Substitutions in a nanobody against a Selenomonas DUF4258 protein

The target is a DUF4258 domain-containing protein from Selenomonas.

Target sequence: MEIEDIRKVYADHGMKIVGHAERRMRERHIELYEIRDAILHGEIIEARYDEEPRPRYLILKAAKGCAPLHVILGVDWRTVDVITAYRPNPQKWDSTFRYRRD

Starting nanobody, numbered sequentially along the chain: QVQLQESGGGLVQAGGSLRLSCTTSGFDSDLSSVSWFRQAPGEEREFVGRIFIYSGITRYADSVKGRFTISRDNAKNTFYLQMNSLKTEDTAVYYCAAFDFADGKDYWGQGTQVTVSS

A model of the two together, with the target as the first chain:
Amino acid sequence: MEIEDIRKVYADHGMKIVGHAERRMRERHIELYEIRDAILHGEIIEARYDEEPRPRYLILKAAKGCAPLHVILGVDWRTVDVITAYRPNPQKWDSTFRYRRD
Amino acid sequence: QVQLQESGGGLVQAGGSLRLSCTTSGFDSDLSSVSWFRQAPGEEREFVGRIFIYSGITRYADSVKGRFTISRDNAKNTFYLQMNSLKTEDTAVYYCAAFDFADGKDYWGQGTQVTVSS
């Protein structure tokens, strides 16, 4: 799926924040509006199609003057699950937070 | 950082059962899945099974379906591979591996030997 496909599923069905994601968001001080903003205005930077029950997408939201955010979504034609979210570690990610350093 | 340690390997007679453990330690990570692989001498490492942590869905290689079961014990941060109806061809070093979303890396244990005698 492309990001616009994800946004359409989100518009039609909303999102569900799984228990793990809810806990991590609390621990990491990530608010619900940041997740919504990432879905509506972010970009897909990685996809994993071998995940069950549905493909996983890593969404980057970065904007001038805002801390970058990574969100993992499980998405199919009727479901948007928020699996986890985190502030990307600059030791693990390049300066754009799009590419892994290794 | 994710660390994994397998245990529970040993010698067992064909038709017997054995339970392997994979203990994850030392982190507050975002694990996607835990997988079991095995490698017999002179062979390529082969997939045995996987559990997708947040859905609980399990998948197995055809060679072990119906005989092997993966489960999780959240209280101990431990994943199990229950091996029943063991055959001599199940003899291998068994490895657990975990993928962490935040690190984007697969982490591997050291392996535990399983030997099935006739």
């Amino acid at each position: 799926m492309e990001i616009e496909d994800i946004r359409k599923v989100y518009a039609d069905h909303g999102m569900k924040i799984v228990g793990h994601a809810e806990r991590r968001m609390r621990e990491r001080h990530i608010e619900l509006y940041e997740i919504r903003d990432a879905i509506l205005h972010g970009e897909i930077i990685e996809a994993r199609y071998d995940e069950e029950p549905r493909p996983r997408y890593l969404i980057l939201k970065a904007a001038k003057g805002c801390a970058p955010l990574h969100v993992i979504l499980g998405v199919d034609w009727r479901t948007v699950d928020v699996i986890t979210a985190y502030r990307p570690n600059p030791q693990k990610w390049d300066s754009t937070f799009r590419y892994r350093r290794d | 950082q994710v660390q994994l340690q397998e245990s529970g390997g040993g010698l067992v007679q064909a038709g017997g059962s054995l339970r392997l453990s994979c203990t994850t330690s030392g982190f507050d990570s975002d694990l996607s899945s835990v997988s079991w692989f095995r490698q017999a001498p002179g062979e390529e490492r082969e997939f045995v099974g996987r559990i997708f942590i947040y859905s609980g869905i399990t998948r197995y290689a055809d060679s072990v379906k119906g005989r092997f079961t993966i489960s999780r014990d959240n209280a101990k941060n431990t994943f199990y591979l229950q091996m029943n109806s063991l055959k001599t061809e199940d003899t291998a070093v068994y490895y657990c591996a975990a993928f962490d979303f935040a690190d984007g890396k697969d982490y591997w244990g050291q392996g535990t030997q399983v030997t099935v005698s006739s």

All structures and binding effects here are computed predictions, not measurements.

Q: Is D103I, in CDR3, predicted to be enhancing, neutral or detrimental for affinity?

A: Detrimental, so the start remains the running best. The binder's Asp103 hydrogen bonds through its backbone to target Arg100. The mutant cannot be placed reliably on the target, so its contacts offer no explanation.

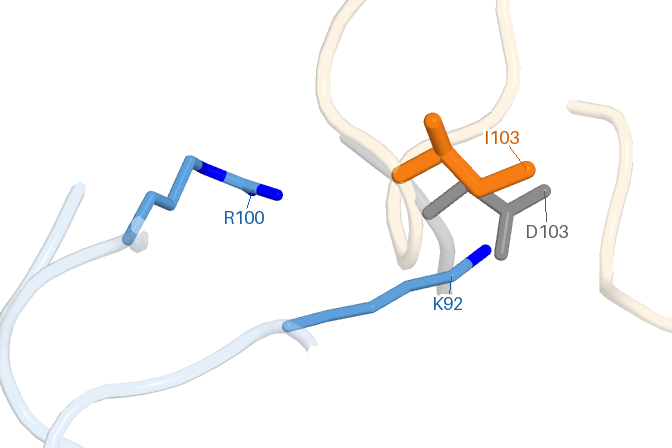
D103I beside target Lys92 and Arg100, with the old side chain gray, the new one orange and target residues blue. Here and below, any dashes link polar atoms that lie close in one sampled model; the discussion ignores those that don't recur across predictions.

Q: Which is predicted to bind more strongly, the CDR3 mutant F99R or the running best?

A: The running best, by far. The binder's Phe99 rests against target Arg48. An arginine there may be repelled, although the mutant's binding position is too uncertain to confirm this.

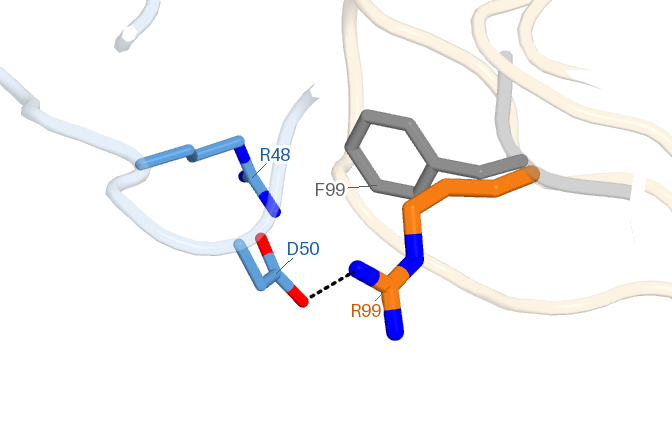
F99R with target Arg48 and Asp50.

Q: If the running best acquires F52W in CDR2, which way does predicted binding move?

A: Sharply upward, and F52W is carried forward. Tryptophan keeps phenylalanine's contact with target Glu51 and Glu52 and adds a hydrogen bond to Glu51, while binder Arg59 gains a salt bridge to target Asp50. A ring with an NH donor probably suits this acidic loop.

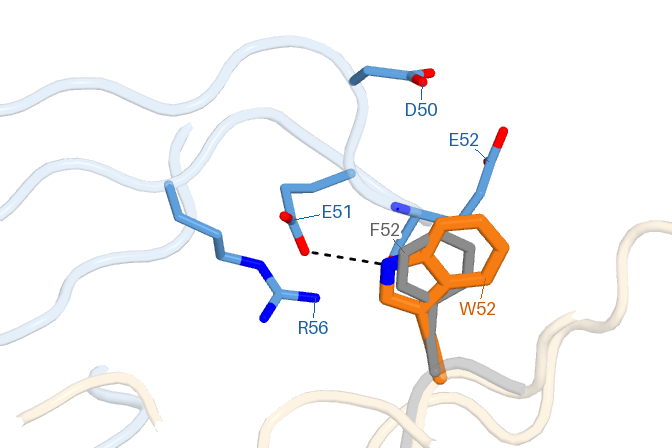
F52W with target Asp50, Glu51, Glu52 and Arg56.

Q: Is modelled binding worse or better with A102P in CDR3?

A: Neither, so alanine stays. Both residues touch target Tyr86 and make a backbone hydrogen bond to target Arg100. Binder Ser32 gains a hydrogen bond to target Arg56, with no evident benefit.

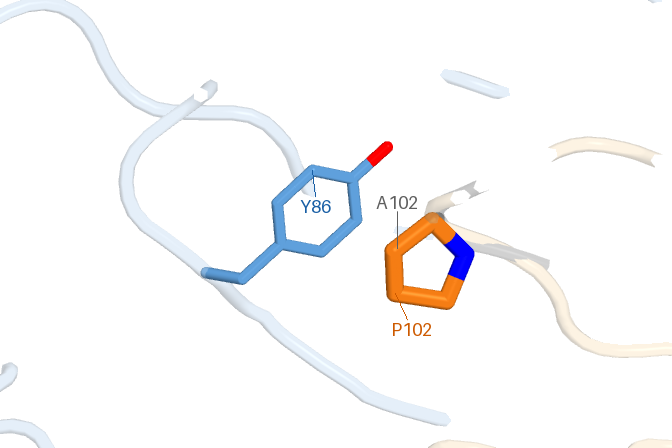
A102P with target Tyr86.

Q: Is the predicted effect of F99H on affinity enhancing, neutral or detrimental?

A: Detrimental. Histidine still lies against target Arg48, and binder Ser32 gains a hydrogen bond to target Arg56. The smaller, more polar ring may simply be a poorer surface for Arg48 than phenylalanine, which stays.

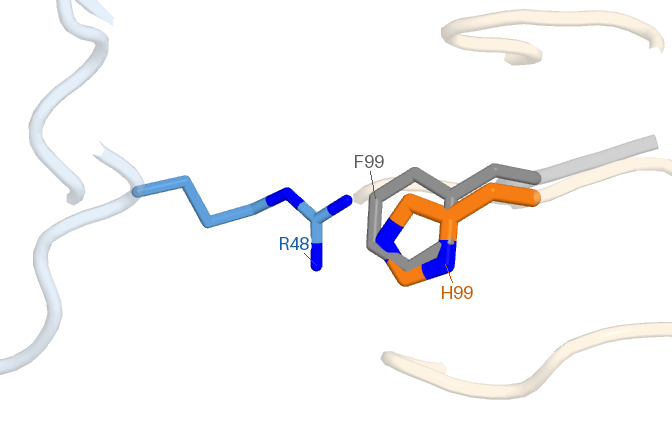
F99H with target Arg48.

Q: How does S32D, in CDR1, rank against the running best?

A: The mutant is predicted to bind more strongly and becomes the running best. Serine's hydrogen bond to target Glu51 gives way to a salt bridge with target Arg56. That pairing apparently outweighs the cost of bringing a negative charge near Glu51.

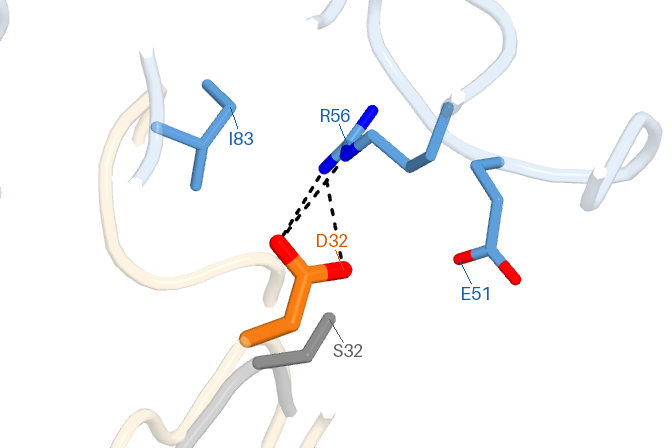
S32D with target Glu51, Arg56 and Ile83.

Q: Where would predicted binding go if the running best took on F27Y in CDR1?

A: Probably nowhere, and the substitution is set aside. Binder Phe27 only grazes target Arg24, and tyrosine makes no lasting contact, so its hydroxyl seems to have no partner on the target.

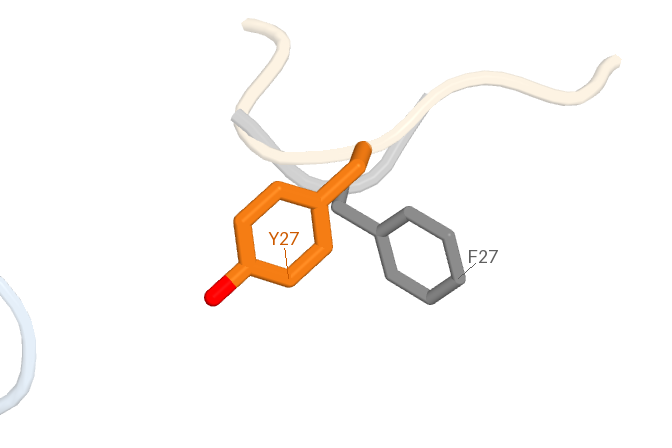
F27Y, with no target residue near enough to draw.

Q: With S32D in place, is predicted binding worse or better with A102P?

A: Unchanged, and alanine is kept. Proline again preserves the contact with target Tyr86 and the backbone hydrogen bond to target Arg100. CDR3 seems to tolerate its rigid ring without profiting from it.

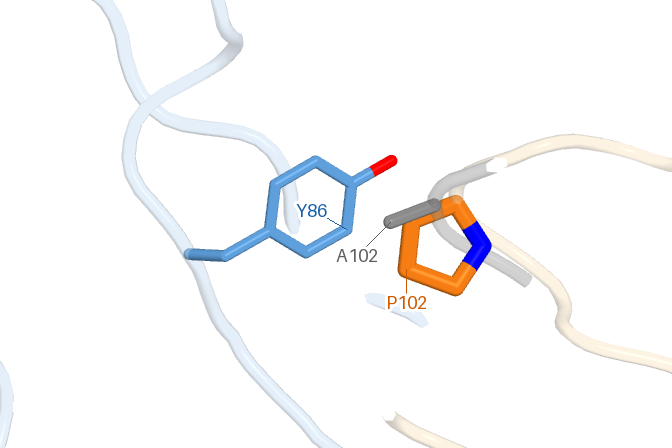
A102P beside target Tyr86.

Q: Does F101E, in CDR3, enhance predicted affinity, leave it alone or harm it?

A: It harms it and is dropped. Binder Phe101 leans on target Arg56 and Ile72, and its backbone hydrogen bonds to target Arg100. Glutamate keeps only Ile72 among these partners, and binder Ala102 also loses its bond to Arg100. New salt bridges from binder Glu101 and Asp32 to target Arg48 do not compensate, perhaps because a charge sits poorly against the nonpolar Ile72.

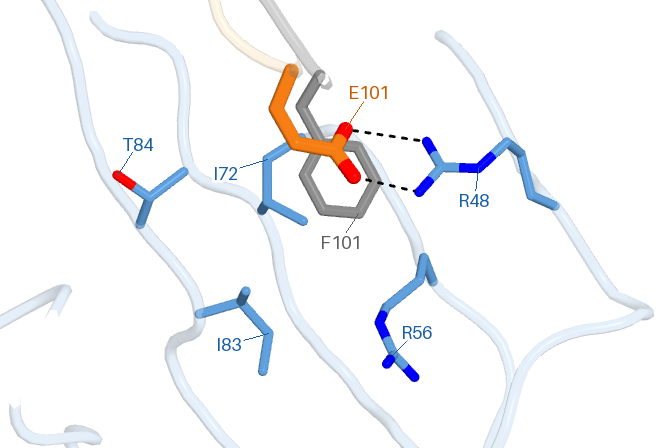
F101E with target Arg48, Arg56, Ile72, Ile83 and Thr84.

Q: With F52W and S32D now present, which should bind more strongly, the F99R mutant or the running best?

A: The running best is predicted to be stronger. Arginine retains the contact with target Arg48 but puts like charges together, a likely penalty. CDR3 contacts also shift: the backbone hydrogen bonds from binder Phe101 and Ala102 to target Arg100 give way to one from Gly104. Binder Phe101 now bonds through its backbone to target Tyr86, and binder Asp103 touches target Lys92.

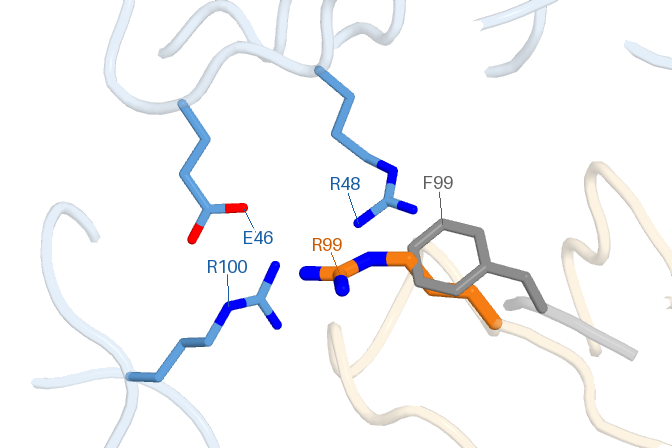
F99R with target Glu46, Arg48 and Arg100.

Q: Suppose the running best acquires I57K in CDR2. Which way does binding move?

A: It is expected to stay flat, so isoleucine remains. Both residues lie along target Glu52 and Pro53, and lysine forms no salt bridge despite the nearby acid.

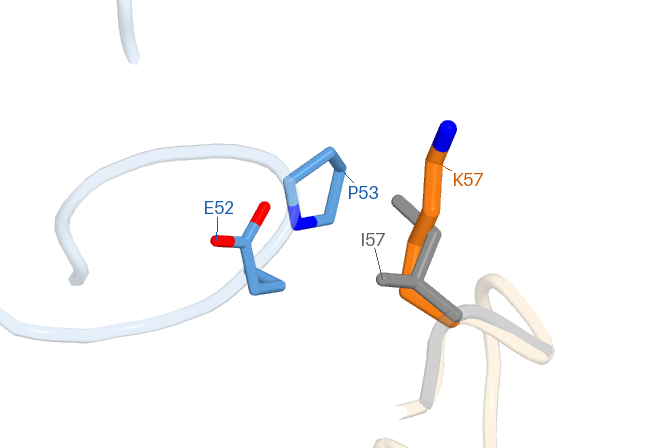
I57K with target Glu52 and Pro53.

Q: Does I57Y make predicted binding worse or better?

A: Neither, and it is not kept. Tyrosine also covers target Glu52 and Pro53, suggesting that quite different side chains can supply this contact.

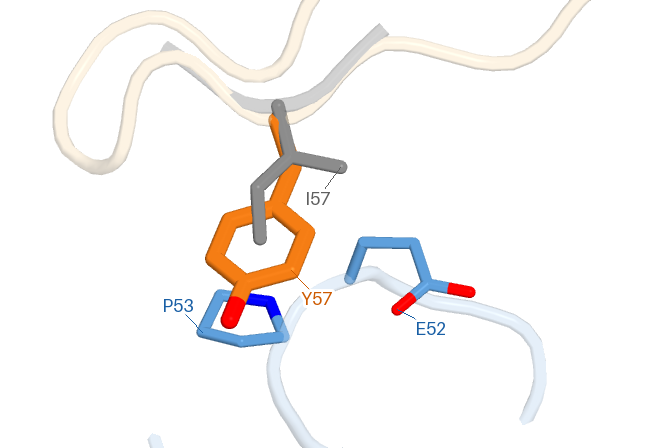
I57Y with target Glu52 and Pro53.

Q: Is F27W enhancing, neutral or detrimental for computed affinity?

A: Neutral, so phenylalanine stays. Even the larger tryptophan merely brushes target Arg24, as befits a position at the rim of the interface.

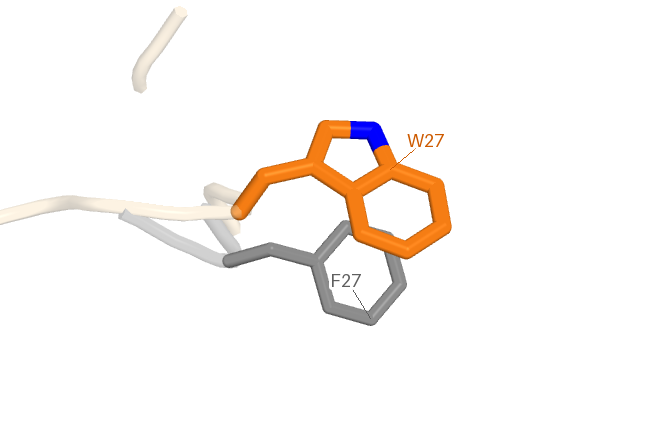
F27W, with no target residue within drawing distance.

Q: Between the A102F mutant and the running best, which has the stronger predicted binding?

A: The running best. Phenylalanine keeps the contact with target Tyr86 and reaches target Arg28, but binder positions 101 and 102 lose their backbone hydrogen bonds to target Arg100. Since the compact proline is tolerated, the added bulk probably displaces the loop.

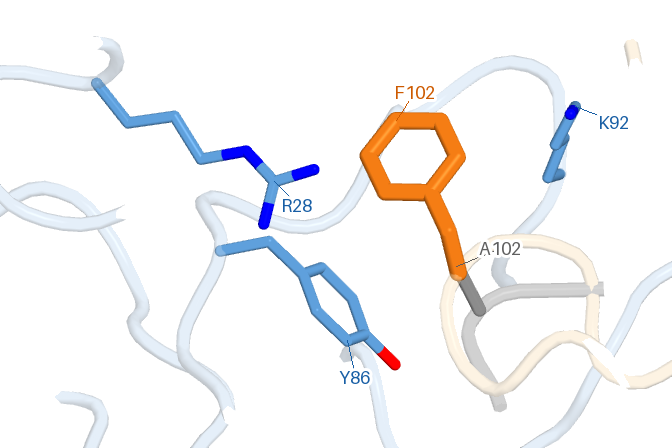
A102F with target Arg28, Tyr86 and Lys92.

Q: If Y54F is added in CDR2, in which direction does modelled binding go?

A: It holds level, and tyrosine is retained. In the running best, Tyr54 sits against target Ile83, while phenylalanine meets both Ile83 and target His20. The hydroxyl appears dispensable.

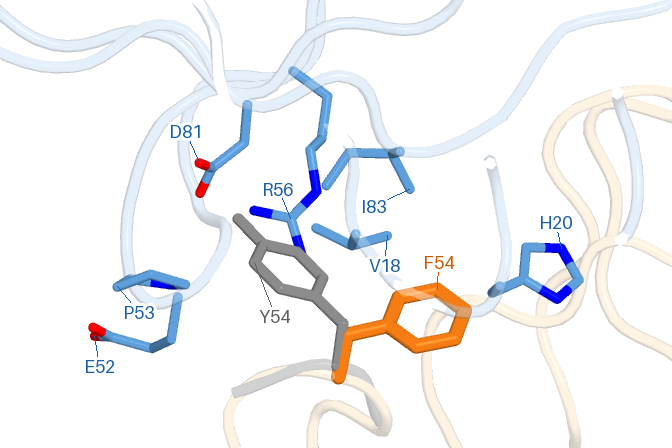
Y54F with target residues including Val18, His20 and Ile83.

Q: Is binding expected to be worse or better with D30Y in CDR1?

A: Worse, so aspartate stays. Binder Asp30 forms salt bridges with the target's helical Arg24 and Arg28 and hydrogen bonds to its His20 and Thr84. Tyrosine only presses against target His20, Ile83 and Thr84. Binder Asp28 also loses its salt bridge to target Arg28, and binder Ser29 its backbone bond to target Arg24, suggesting that Asp30 anchors this stretch of the loop.

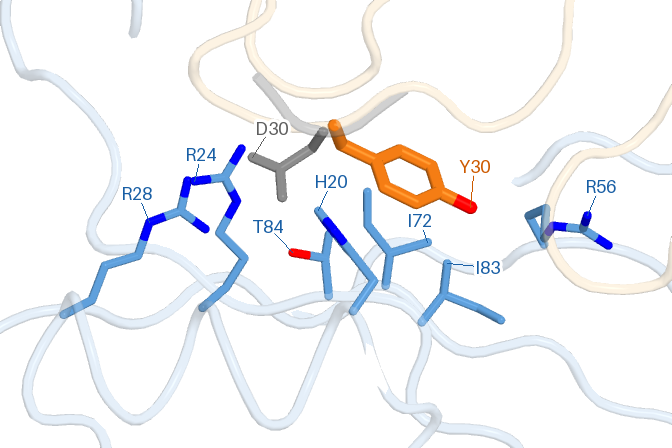
D30Y with target residues including His20, Arg24, Arg28, Ile83 and Thr84.

Q: Would S29T, in CDR1, count as enhancing, neutral or detrimental?

A: It is predicted to be neutral and is left out. The hydrogen bond to target Arg24 comes from the backbone, which threonine supplies just as serine does.

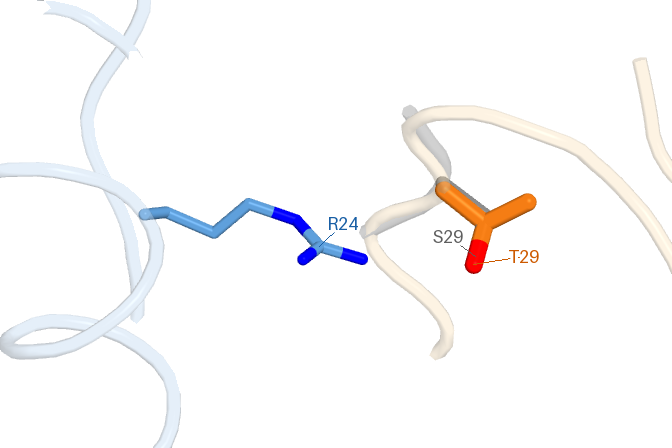
S29T with target Arg24.

Q: Which is predicted to hold the target more tightly, the F101V mutant or the running best?

A: The mutant, which becomes the running best. Valine stays against target Ile72 but gives up the contact with target Arg56 and the backbone bond to target Arg100, so contacts alone do not explain the gain. Given the result with glutamate, a compact nonpolar side chain may fit best here.

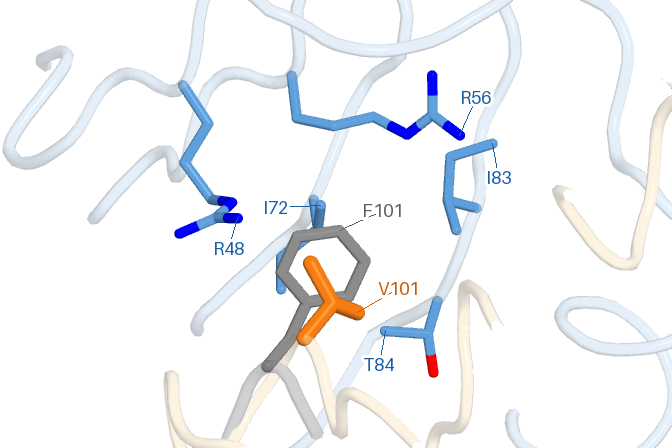
F101V with target Arg48, Arg56, Ile72, Ile83 and Thr84.

The best design overall is F52W/S32D/F101V, predicted to bind far more strongly than the start.

Final sequence: QVQLQESGGGLVQAGGSLRLSCTTSGFDSDLDSVSWFRQAPGEEREFVGRIWIYSGITRYADSVKGRFTISRDNAKNTFYLQMNSLKTEDTAVYYCAAFDVADGKDYWGQGTQVTVSS

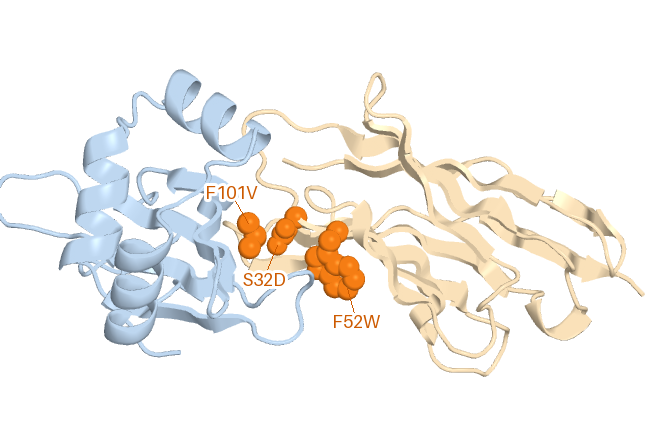
The final complex, with the target pale blue, the binder pale orange and the F52W/S32D/F101V side chains as orange spheres.

The predictions favor a binder that matches this target's separate charged patches. In CDR1, that means small acidic side chains: Asp30 facing target Arg24 and Arg28, supported by binder Asp28, and Asp32 paired with target Arg56. In CDR2, it means Trp52 and Arg59 offering a hydrogen-bonding ring and a positive charge to the target's acidic loop, Asp50 to Glu52.

In CDR3, the predictions favor phenylalanine at 99 against target Arg48, a compact nonpolar residue at 101 against target Ile72, and a small residue at 102 beside target Tyr86. Binder Asp103 is preferred over isoleucine, and in the final model it pairs with target Lys92 while its backbone bonds to target Arg100.

Binder positions 27, 29, 54 and 57 accept the substitutions tried without predicted gain. The changes to avoid, by these predictions, are tyrosine at 30, arginine or histidine at 99, glutamate at 101, a bulky ring at 102 and isoleucine at 103.